# Interface mutations in a minibinder against HU

## The starting design

The starting design was a helical minibinder of 69 residues, modelled against DNA-binding protein HU from the Terrabacteria group.

Target: MNKAEIITAIADELMLTKRSVEEIINLFCDTVIETLAKGEEVKLTGFGTFQTRERKERRGVSPQTGAEIVIPSGRTIVFKPSKLLKEKVQ

Starting binder: SDEERRRRAIEAVAELIILLALASDKGKEKAFRIFKRVMKEAGFEVDADDDEFRAWFEEMIERYRRRGQ

The two are predicted to dock like this:
């Protein structure tokens, strides 16, 4: 199920226009993006938590040259499901 | 009833929009426009001009800010 299909299902259920539902969903997504970019979490009680995790700089080996290279530090995005979500999916 | 369930769902959507406006200063104006459109589509008509409607929106935001603290 993609974003367009989700929008249609919600619009039909709530008898709202697809445009209004799309705008709500876009606002939600943009809010999550902005919050994570600040290093803050997005916790949806009963569903899960979006968060970032630091990835430390490490050393690797170039597959082309065989020489040691530095893999720079970065940030990864993770989703931690709530207990309720895990139980519902089992 | 179906009408009552829909009204409750619209109220929950309105609350979500308010909470999203609280979470993002940059998204607050967009949240206001969405809030107004959704409330009008749902039949929550307020006989007020845009300035009065905005004052109501801002009051709801402040109310929810206090609850979250």
């Amino acid at each position: 199920m993609n974003k367009a299909e989700i929008i249609t299902a919600i619009a039909d259920e709530l008898m709202l226009t697809k445009r209004s539902v799309e705008e709500i969903i876009n606002l939600f997504c943009d809010t999550v993006i902005e919050t994570l970019a600040k290093g803050e979490e997005v916790k949806l009680t009963g569903f899960g938590t979006f968060q970032t995790r630091e990835r430390k700089e490490r050393r690797g080996v170039s597959p082309q040259t065989g020489a040691e290279i530095v893999i720079p530090s970065g940030r990864t995005i993770v989703f931690k499901p709530s207990k309720l979500l895990k139980e519902k999916v089992q | 009833s179906d009408e009552e369930r829909r009204r409750r769902a619209i109220e929950a959507v309105a609350e979500l929009i308010i909470l999203l406006a609280l979470a993002s200063d940059k998204g607050k104006e967009k949240a206001f426009r969405i809030f107004k459109r959704v409330m009008k589509e749902a039949g929550f008509e307020v006989d007020a001009d845009d300035d009065e409607f905005r004052a109501w929106f801002e009051e709801m935001i402040e109310r929810y800010r206090r609850r979250g603290q």

From the binder's first helix, Arg6, Ile10, Ile17 and Leu20 lay along the target from Leu14 to Thr31, and Ser24 in the following loop hydrogen-bonded to target Glu34. From its second helix, Ile34, Arg37, Val38 and Glu41 covered the target between Leu16 and Leu27. All structures and binding effects here were computed, not measured, and may be mistaken.

## The Leu27 patch and the Thr17 loop

The first variant combined L20M and G27F. Binder Leu20 had rested against target Leu27, Phe28 and Thr31, while Gly27 grazed Leu27. In their presence, predicted binding was enhanced, and both were kept. Met20 retained the same partners, and Phe27 covered target Leu27, Asp30, Thr31 and Glu34, plausibly burying more surface. Binder Ala23 gained a backbone hydrogen bond to target Lys38 and Lys26 a salt bridge to Glu34, while Ser24 lost its bond. Neither mutation was tested alone.

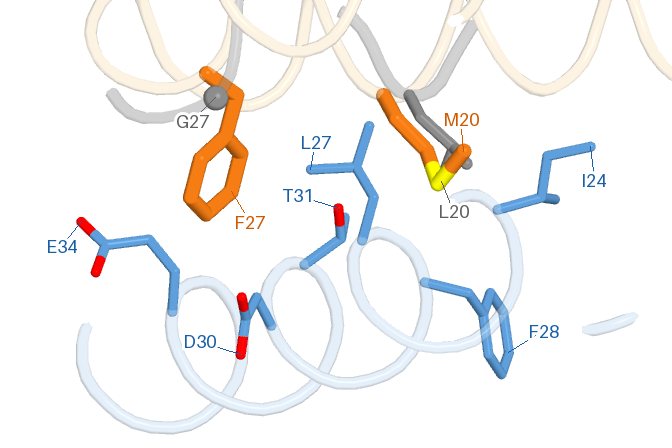
L20M and G27F by target Leu27, Phe28 and Thr31, with old side chains gray, new ones orange and target residues blue. These views use one predicted model apiece and draw its polar contacts as dashes; the text goes by what most predictions agree on, which may be fewer bonds.

A23F and F27R altered the residue bonded to target Lys38 and the ring over target Leu27. In terms of predicted binding, they were a large step backward. Phe23 met target Thr31 but lost the backbone bond. Arg27 formed salt bridges with target Asp30 and Glu34, which perhaps could not replace the ring's broad coverage.

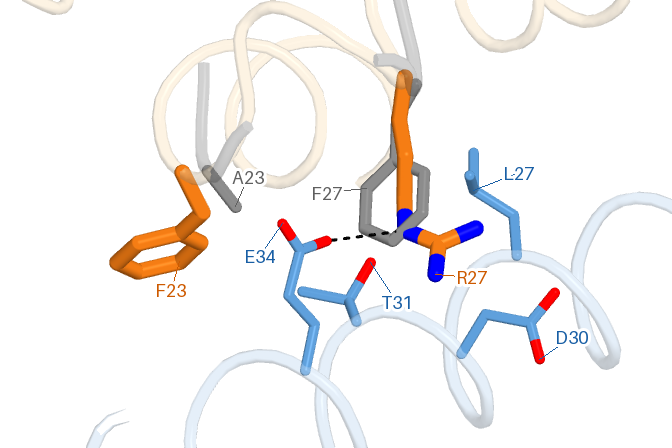
F27R and A23F near target Leu27, Asp30, Thr31 and Glu34.

E41T and A42M replaced a glutamate hydrogen-bonded to target Thr17 and Ser20 and an alanine skimming target Leu16. Once they were made, the predicted interaction was severely undermined. The binder could not be placed reliably, so lost hydrogen bonds were only a possible cause.

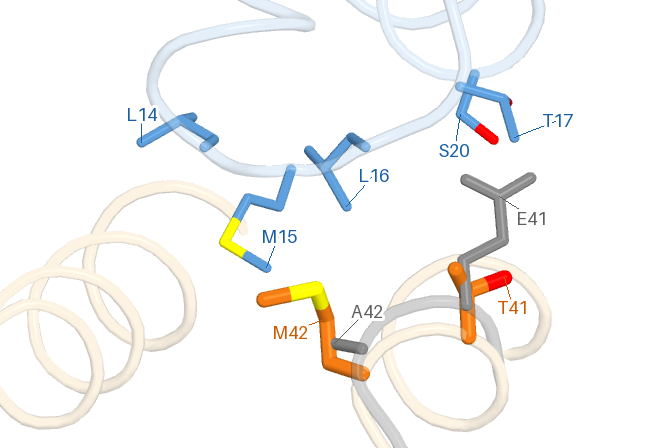
E41T and A42M near target Leu16, Thr17 and Ser20.

F27Y added a hydroxyl to the ring, and R37H removed an arginine paired with target Glu23 but close to the like-charged Arg19. Predicted binding went down. Tyr27 no longer reached target Thr31, His37 made only glancing contacts, and the bond to target Lys38 disappeared. Any of these losses could have contributed.

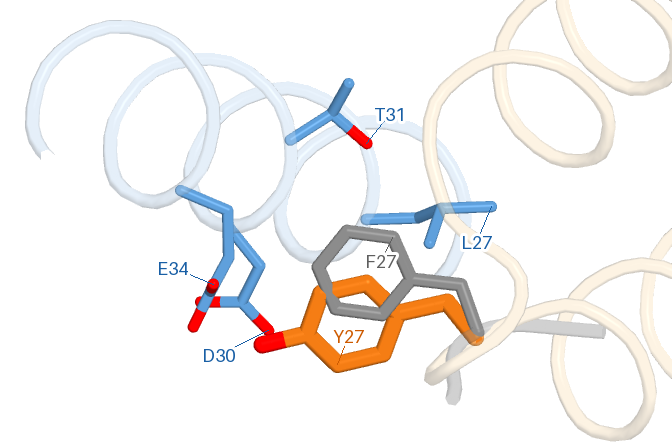
F27Y beside target Leu27, Asp30, Thr31 and Glu34.

I10V, F27T and E41Q changed the residues against target Leu14 and Leu16, Leu27, and Thr17, respectively. The variant came out far behind the best design so far in the predictions. No dependable arrangement emerged, leaving the individual effects unresolved.

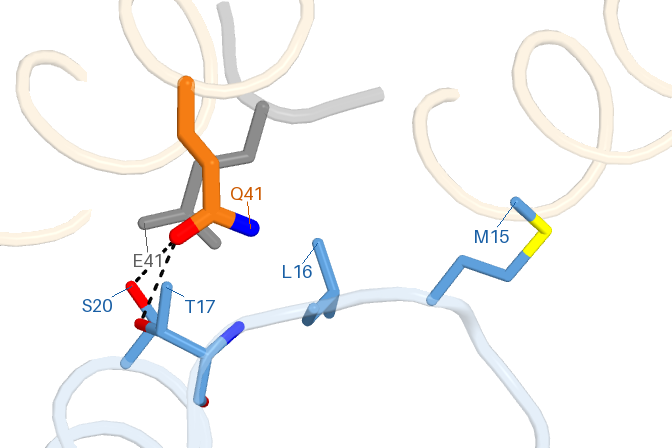
E41Q near target Thr17 and Ser20.

## The Leu16 patch and the binder's first loop

I10V was next combined with L16V and V38Q. Binder Ile10 had touched target Leu14 and Leu16, binder Leu16 had brushed Ile24, and Val38 had contacted target Leu16 and Ile24. With these mutations, predicted binding was greatly diminished. The complex was too uncertain to interpret, although glutamine would be expected to suit that nonpolar patch poorly.

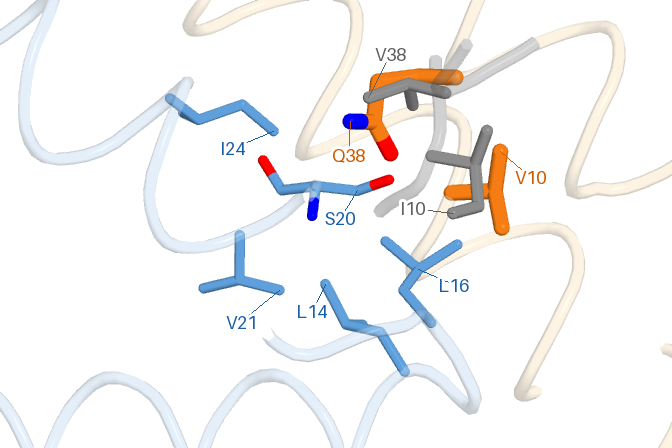
V38Q and I10V near target Leu14, Leu16 and Ile24.

I10V alone trimmed one carbon from the side chain against target Leu14 and Leu16. It was a predicted step backward. Val10 held no consistent contact, and binder Arg6 stopped leaning on target Leu14. Valine was probably too short to span the gap.

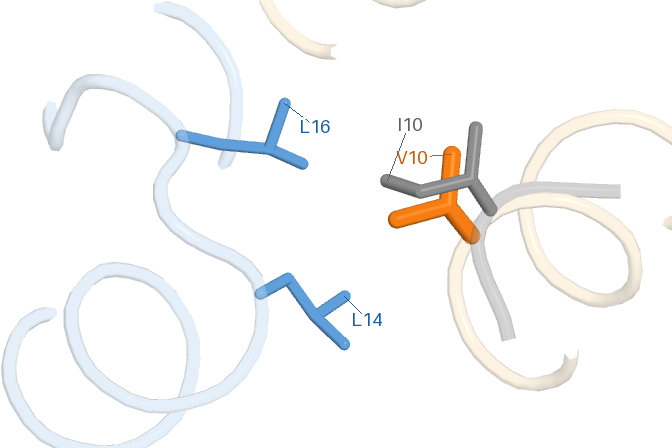
I10V opposite target Leu14 and Leu16.

A23F alone enlarged the alanine whose backbone bonded to target Lys38. The modelled interaction was weakened. Phe23 reached target Thr31 and Val42, and binder Ser24 regained its bond to Glu34, but the Lys38 bond and the Lys26 salt bridge were lost. The ring may have displaced this end of the binder.

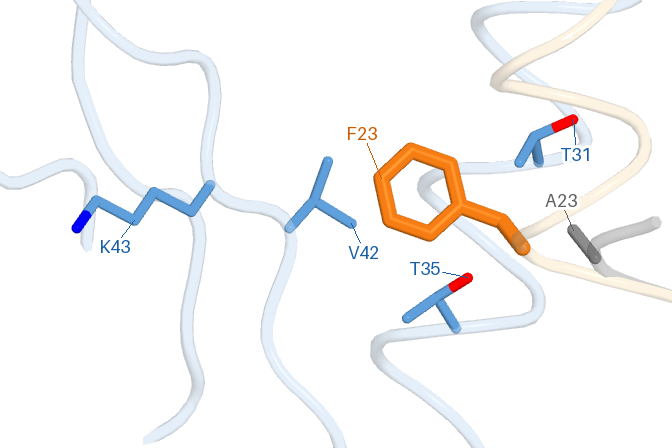
A23F near target Thr31 and Val42.

S24V replaced a loop serine that by then only grazed target Glu34. Predicted binding went up, and the mutation was retained. Val24 settled against target Thr31 and Glu34, suggesting that a small nonpolar group used the space better than a hydroxyl with no steady partner.

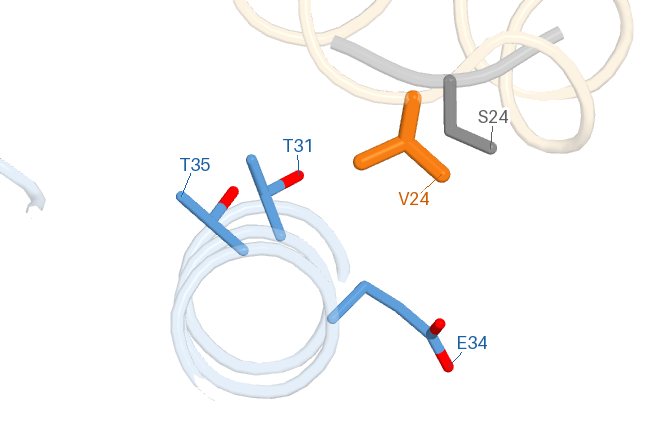
S24V beside target Thr31 and Glu34.

## The nonpolar center and its polar rim

R6K and V38I changed an arginine bonded to the backbone of target Leu14 and a valine against target Leu16 and Ile24. The pair was predicted to fall behind the best design so far. Ile38 kept those partners and added Ser20, whereas Lys6 lost the hydrogen bond and nearly all contact, making it the likelier cause.

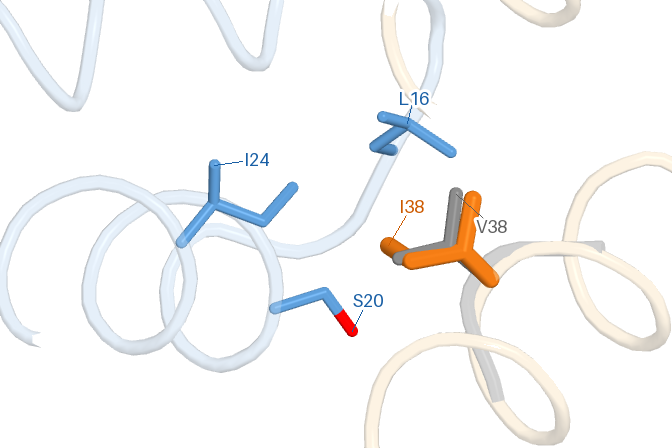
V38I near target Leu16, Ser20 and Ile24.

A9K, K30R and E59R came next. Binder Ala9 had lightly touched target Leu14, Lys30 had skimmed Leu27 and Asp30, and Glu59 had made no lasting contact. In their presence, predicted binding was enhanced, and all were carried forward. Lys9 paired with target Glu13 and lay against Leu14, while Arg30 paired with Asp30 and lay against Leu27. Arg59 stayed off the interface. The new salt bridges offered a plausible explanation, though no mutation was isolated.

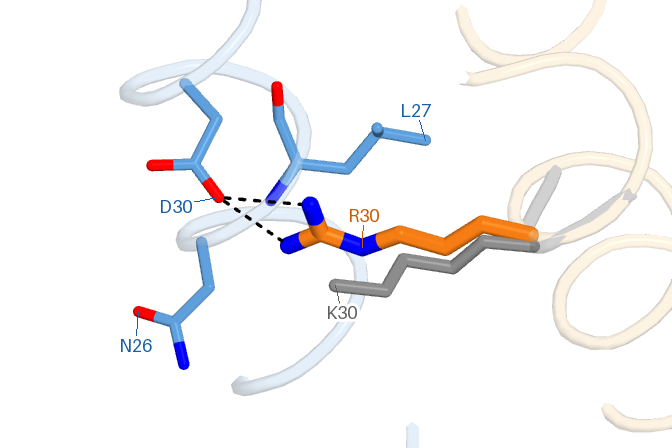
K30R beside target Leu27 and Asp30.

M20W, V38T and E41S altered the methionine against target Phe28, the valine against Ile24 and the glutamate bonded to Thr17. They were a major predicted setback. The binder's position became uncertain, and crowding, added polarity and lost hydrogen bonds were all possible reasons.

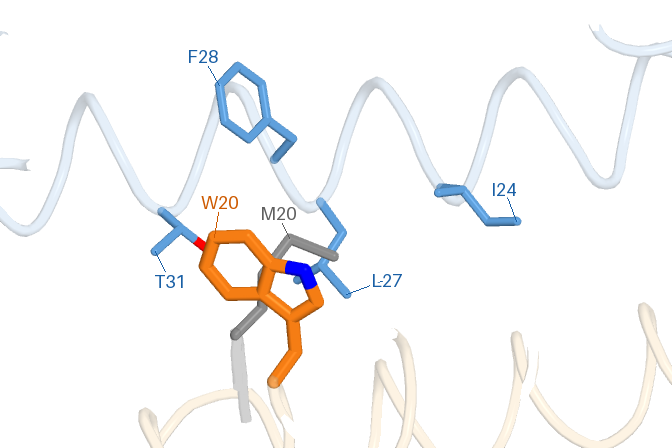
M20W near target Leu27, Phe28 and Thr31.

R6L, K26R and E41I replaced residues bonded, respectively, to the target's Leu14 and Met15 backbone, to Glu34, and to Thr17 and Ser20. Once they were made, the predicted interaction was undermined. Arg26 preserved the salt bridge. Leu6 still touched target Leu14 and Met15, and Ile41 met Leu16, but these nonpolar contacts apparently did not make up for the missing hydrogen bonds.

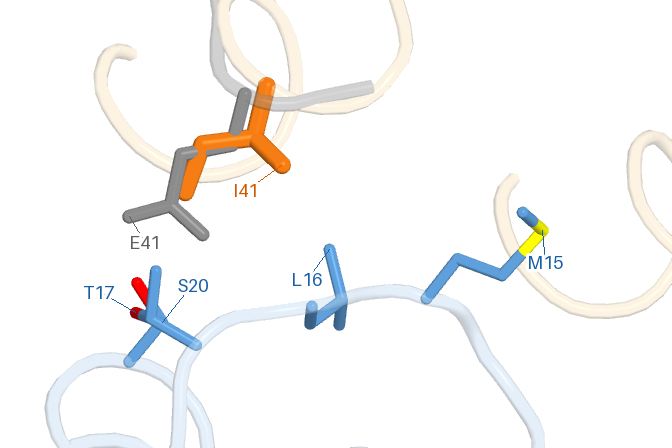
E41I near target Leu16, Thr17 and Ser20.

R6K, A31T and E41D changed the same arginine and glutamate, along with an alanine at the fringe of target Leu27. Predicted binding dropped sharply. Lys6 disengaged, and binder Thr31 rested on target Leu27. Asp41 still bonded to target Thr17 and Ser20 but missed the Thr17 backbone. Reach may have mattered at positions 6 and 41 even with charge conserved.

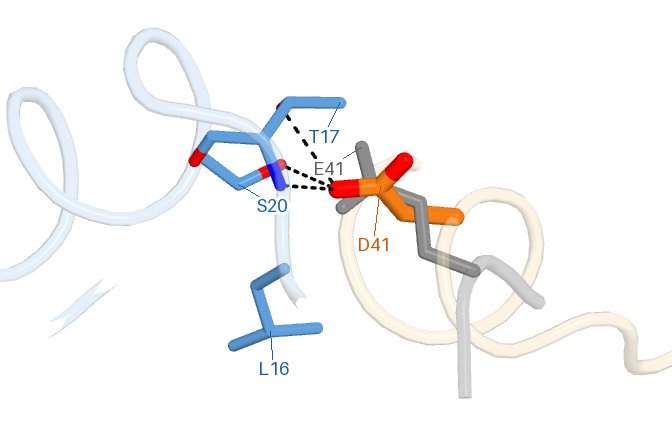
E41D beside target Thr17 and Ser20.

## The acidic residues and neighboring patches

R37Q removed the arginine next to target Glu23 and Arg19, and W56L changed a residue outside the interface. The variant came out about level in the predictions and was not adopted. Gln37 merely brushed target Ser20. Losing the salt bridge may have been offset by relieving repulsion from Arg19.

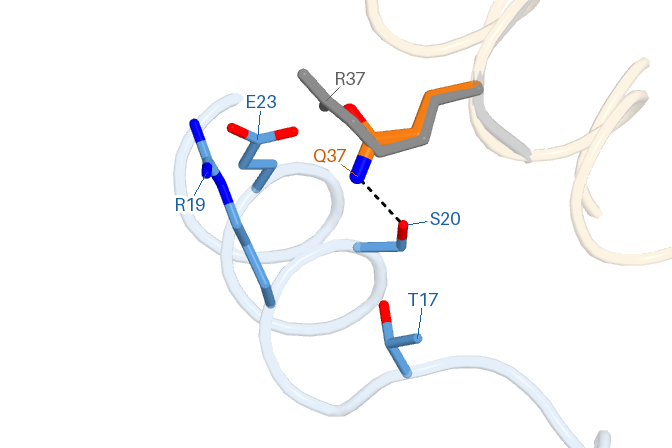
R37Q near target Arg19, Ser20 and Glu23.

I34K put a charge in place of an isoleucine lying against target Glu23 and Leu27. In its presence, predicted binding was greatly diminished. Lys34 formed a salt bridge with Glu23 but left Leu27, implying that nonpolar coverage was worth more here than an ion pair.

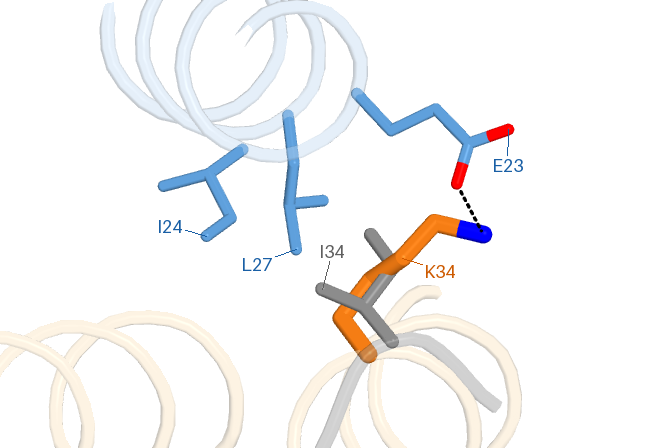
I34K near target Glu23 and Leu27.

R6K, F27Y and R30D changed the arginine at the target's Leu14 backbone, the ring over Leu27 and the partner of Asp30. Together they were a predicted step backward. Tyr27 kept the ring's contacts, and binder Arg33 found target Glu23. However, Lys6 lost the backbone bonds, and the binder's new aspartate made no steady contact, perhaps repelled by target Asp30.

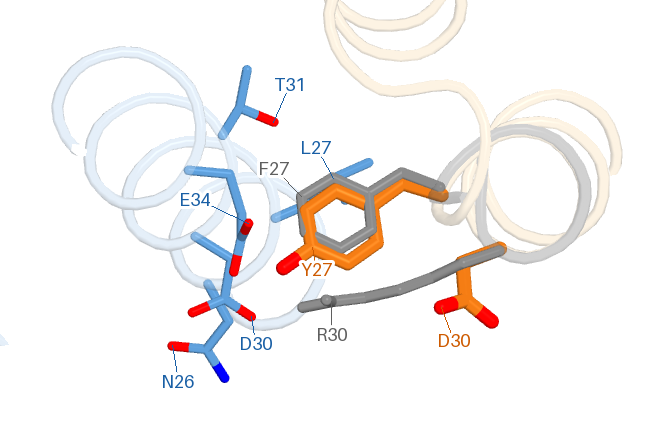
F27Y and R30D near target Leu27, Asp30 and Glu34.

K9A, M20S and A42L replaced the partner of target Glu13, the methionine against Phe28 and the alanine skimming target Leu16. The modelled interaction was badly undermined. Binder Ser20 hydrogen-bonded to target Thr31 but no longer reached Phe28, while Leu42 met target Leu16. The Glu13 salt bridge and binder Arg6's backbone bonds also vanished, so the cost was probably shared.

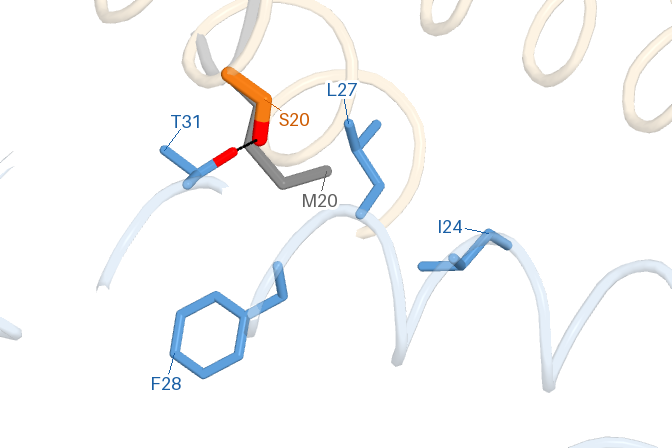
M20S near target Leu27, Phe28 and Thr31.

K9L, L16M and E41R changed the residues paired with target Glu13, brushing Ile24, and bonded to Thr17 and Ser20. Predicted binding fell steeply. Leu9 retained only target Leu14, although binder Arg5 took over Glu13, and Met16 remained peripheral. Arg41 bonded to the target's Met15 backbone instead of Thr17 and Ser20, while binder Arg6 lost its bond to Met15 and Val38 left Ile24. This rearrangement may explain the decline.

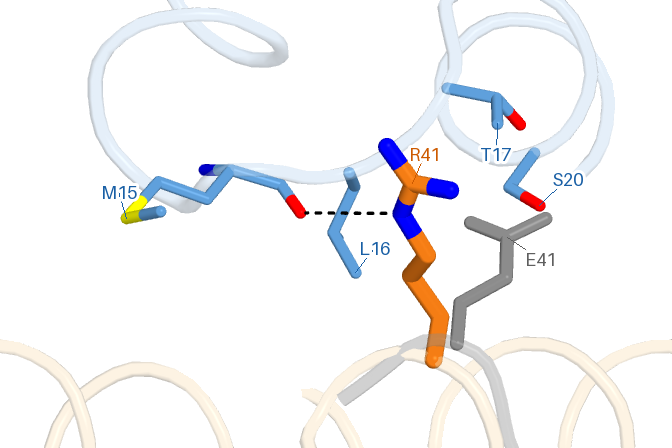
E41R near target Met15, Thr17 and Ser20.

## What the target wants from a binder

The best design overall carried A9K, L20M, S24V, G27F, K30R and E59R. It was predicted to bind far better than the start, with a confidently modelled interface.

Final binder: SDEERRRRKIEAVAELIILMALAVDKFKERAFRIFKRVMKEAGFEVDADDDEFRAWFERMIERYRRRGQ

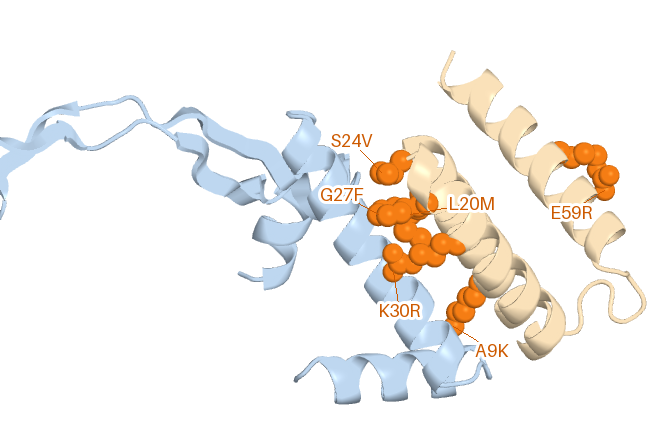
The final complex, with the target pale blue, the binder pale orange and side chains differing from the start as orange spheres.

The predictions favored a nonpolar center: binder Ile10 and Val38 against target Leu16, Met20, Phe27 and Ile34 around target Leu27, and Val24 against Thr31. At the rim, they favored long polar side chains, with binder Arg6 bonding to the target's Leu14 and Met15 backbone and Glu41 to Thr17 and Ser20. Every variant replacing either fared worse, though always with other mutations present. Positive residues at binder positions 9, 26 and 30 complemented target Glu13, Glu34 and Asp30, whereas Arg37 seemed dispensable.

The clearest changes to avoid, each modelled alone, were shortening binder Ile10 to valine, placing a bulky ring at position 23, and trading Ile34 for lysine. Overall, the predictions favored salt bridges that added to nonpolar contact over those that replaced it.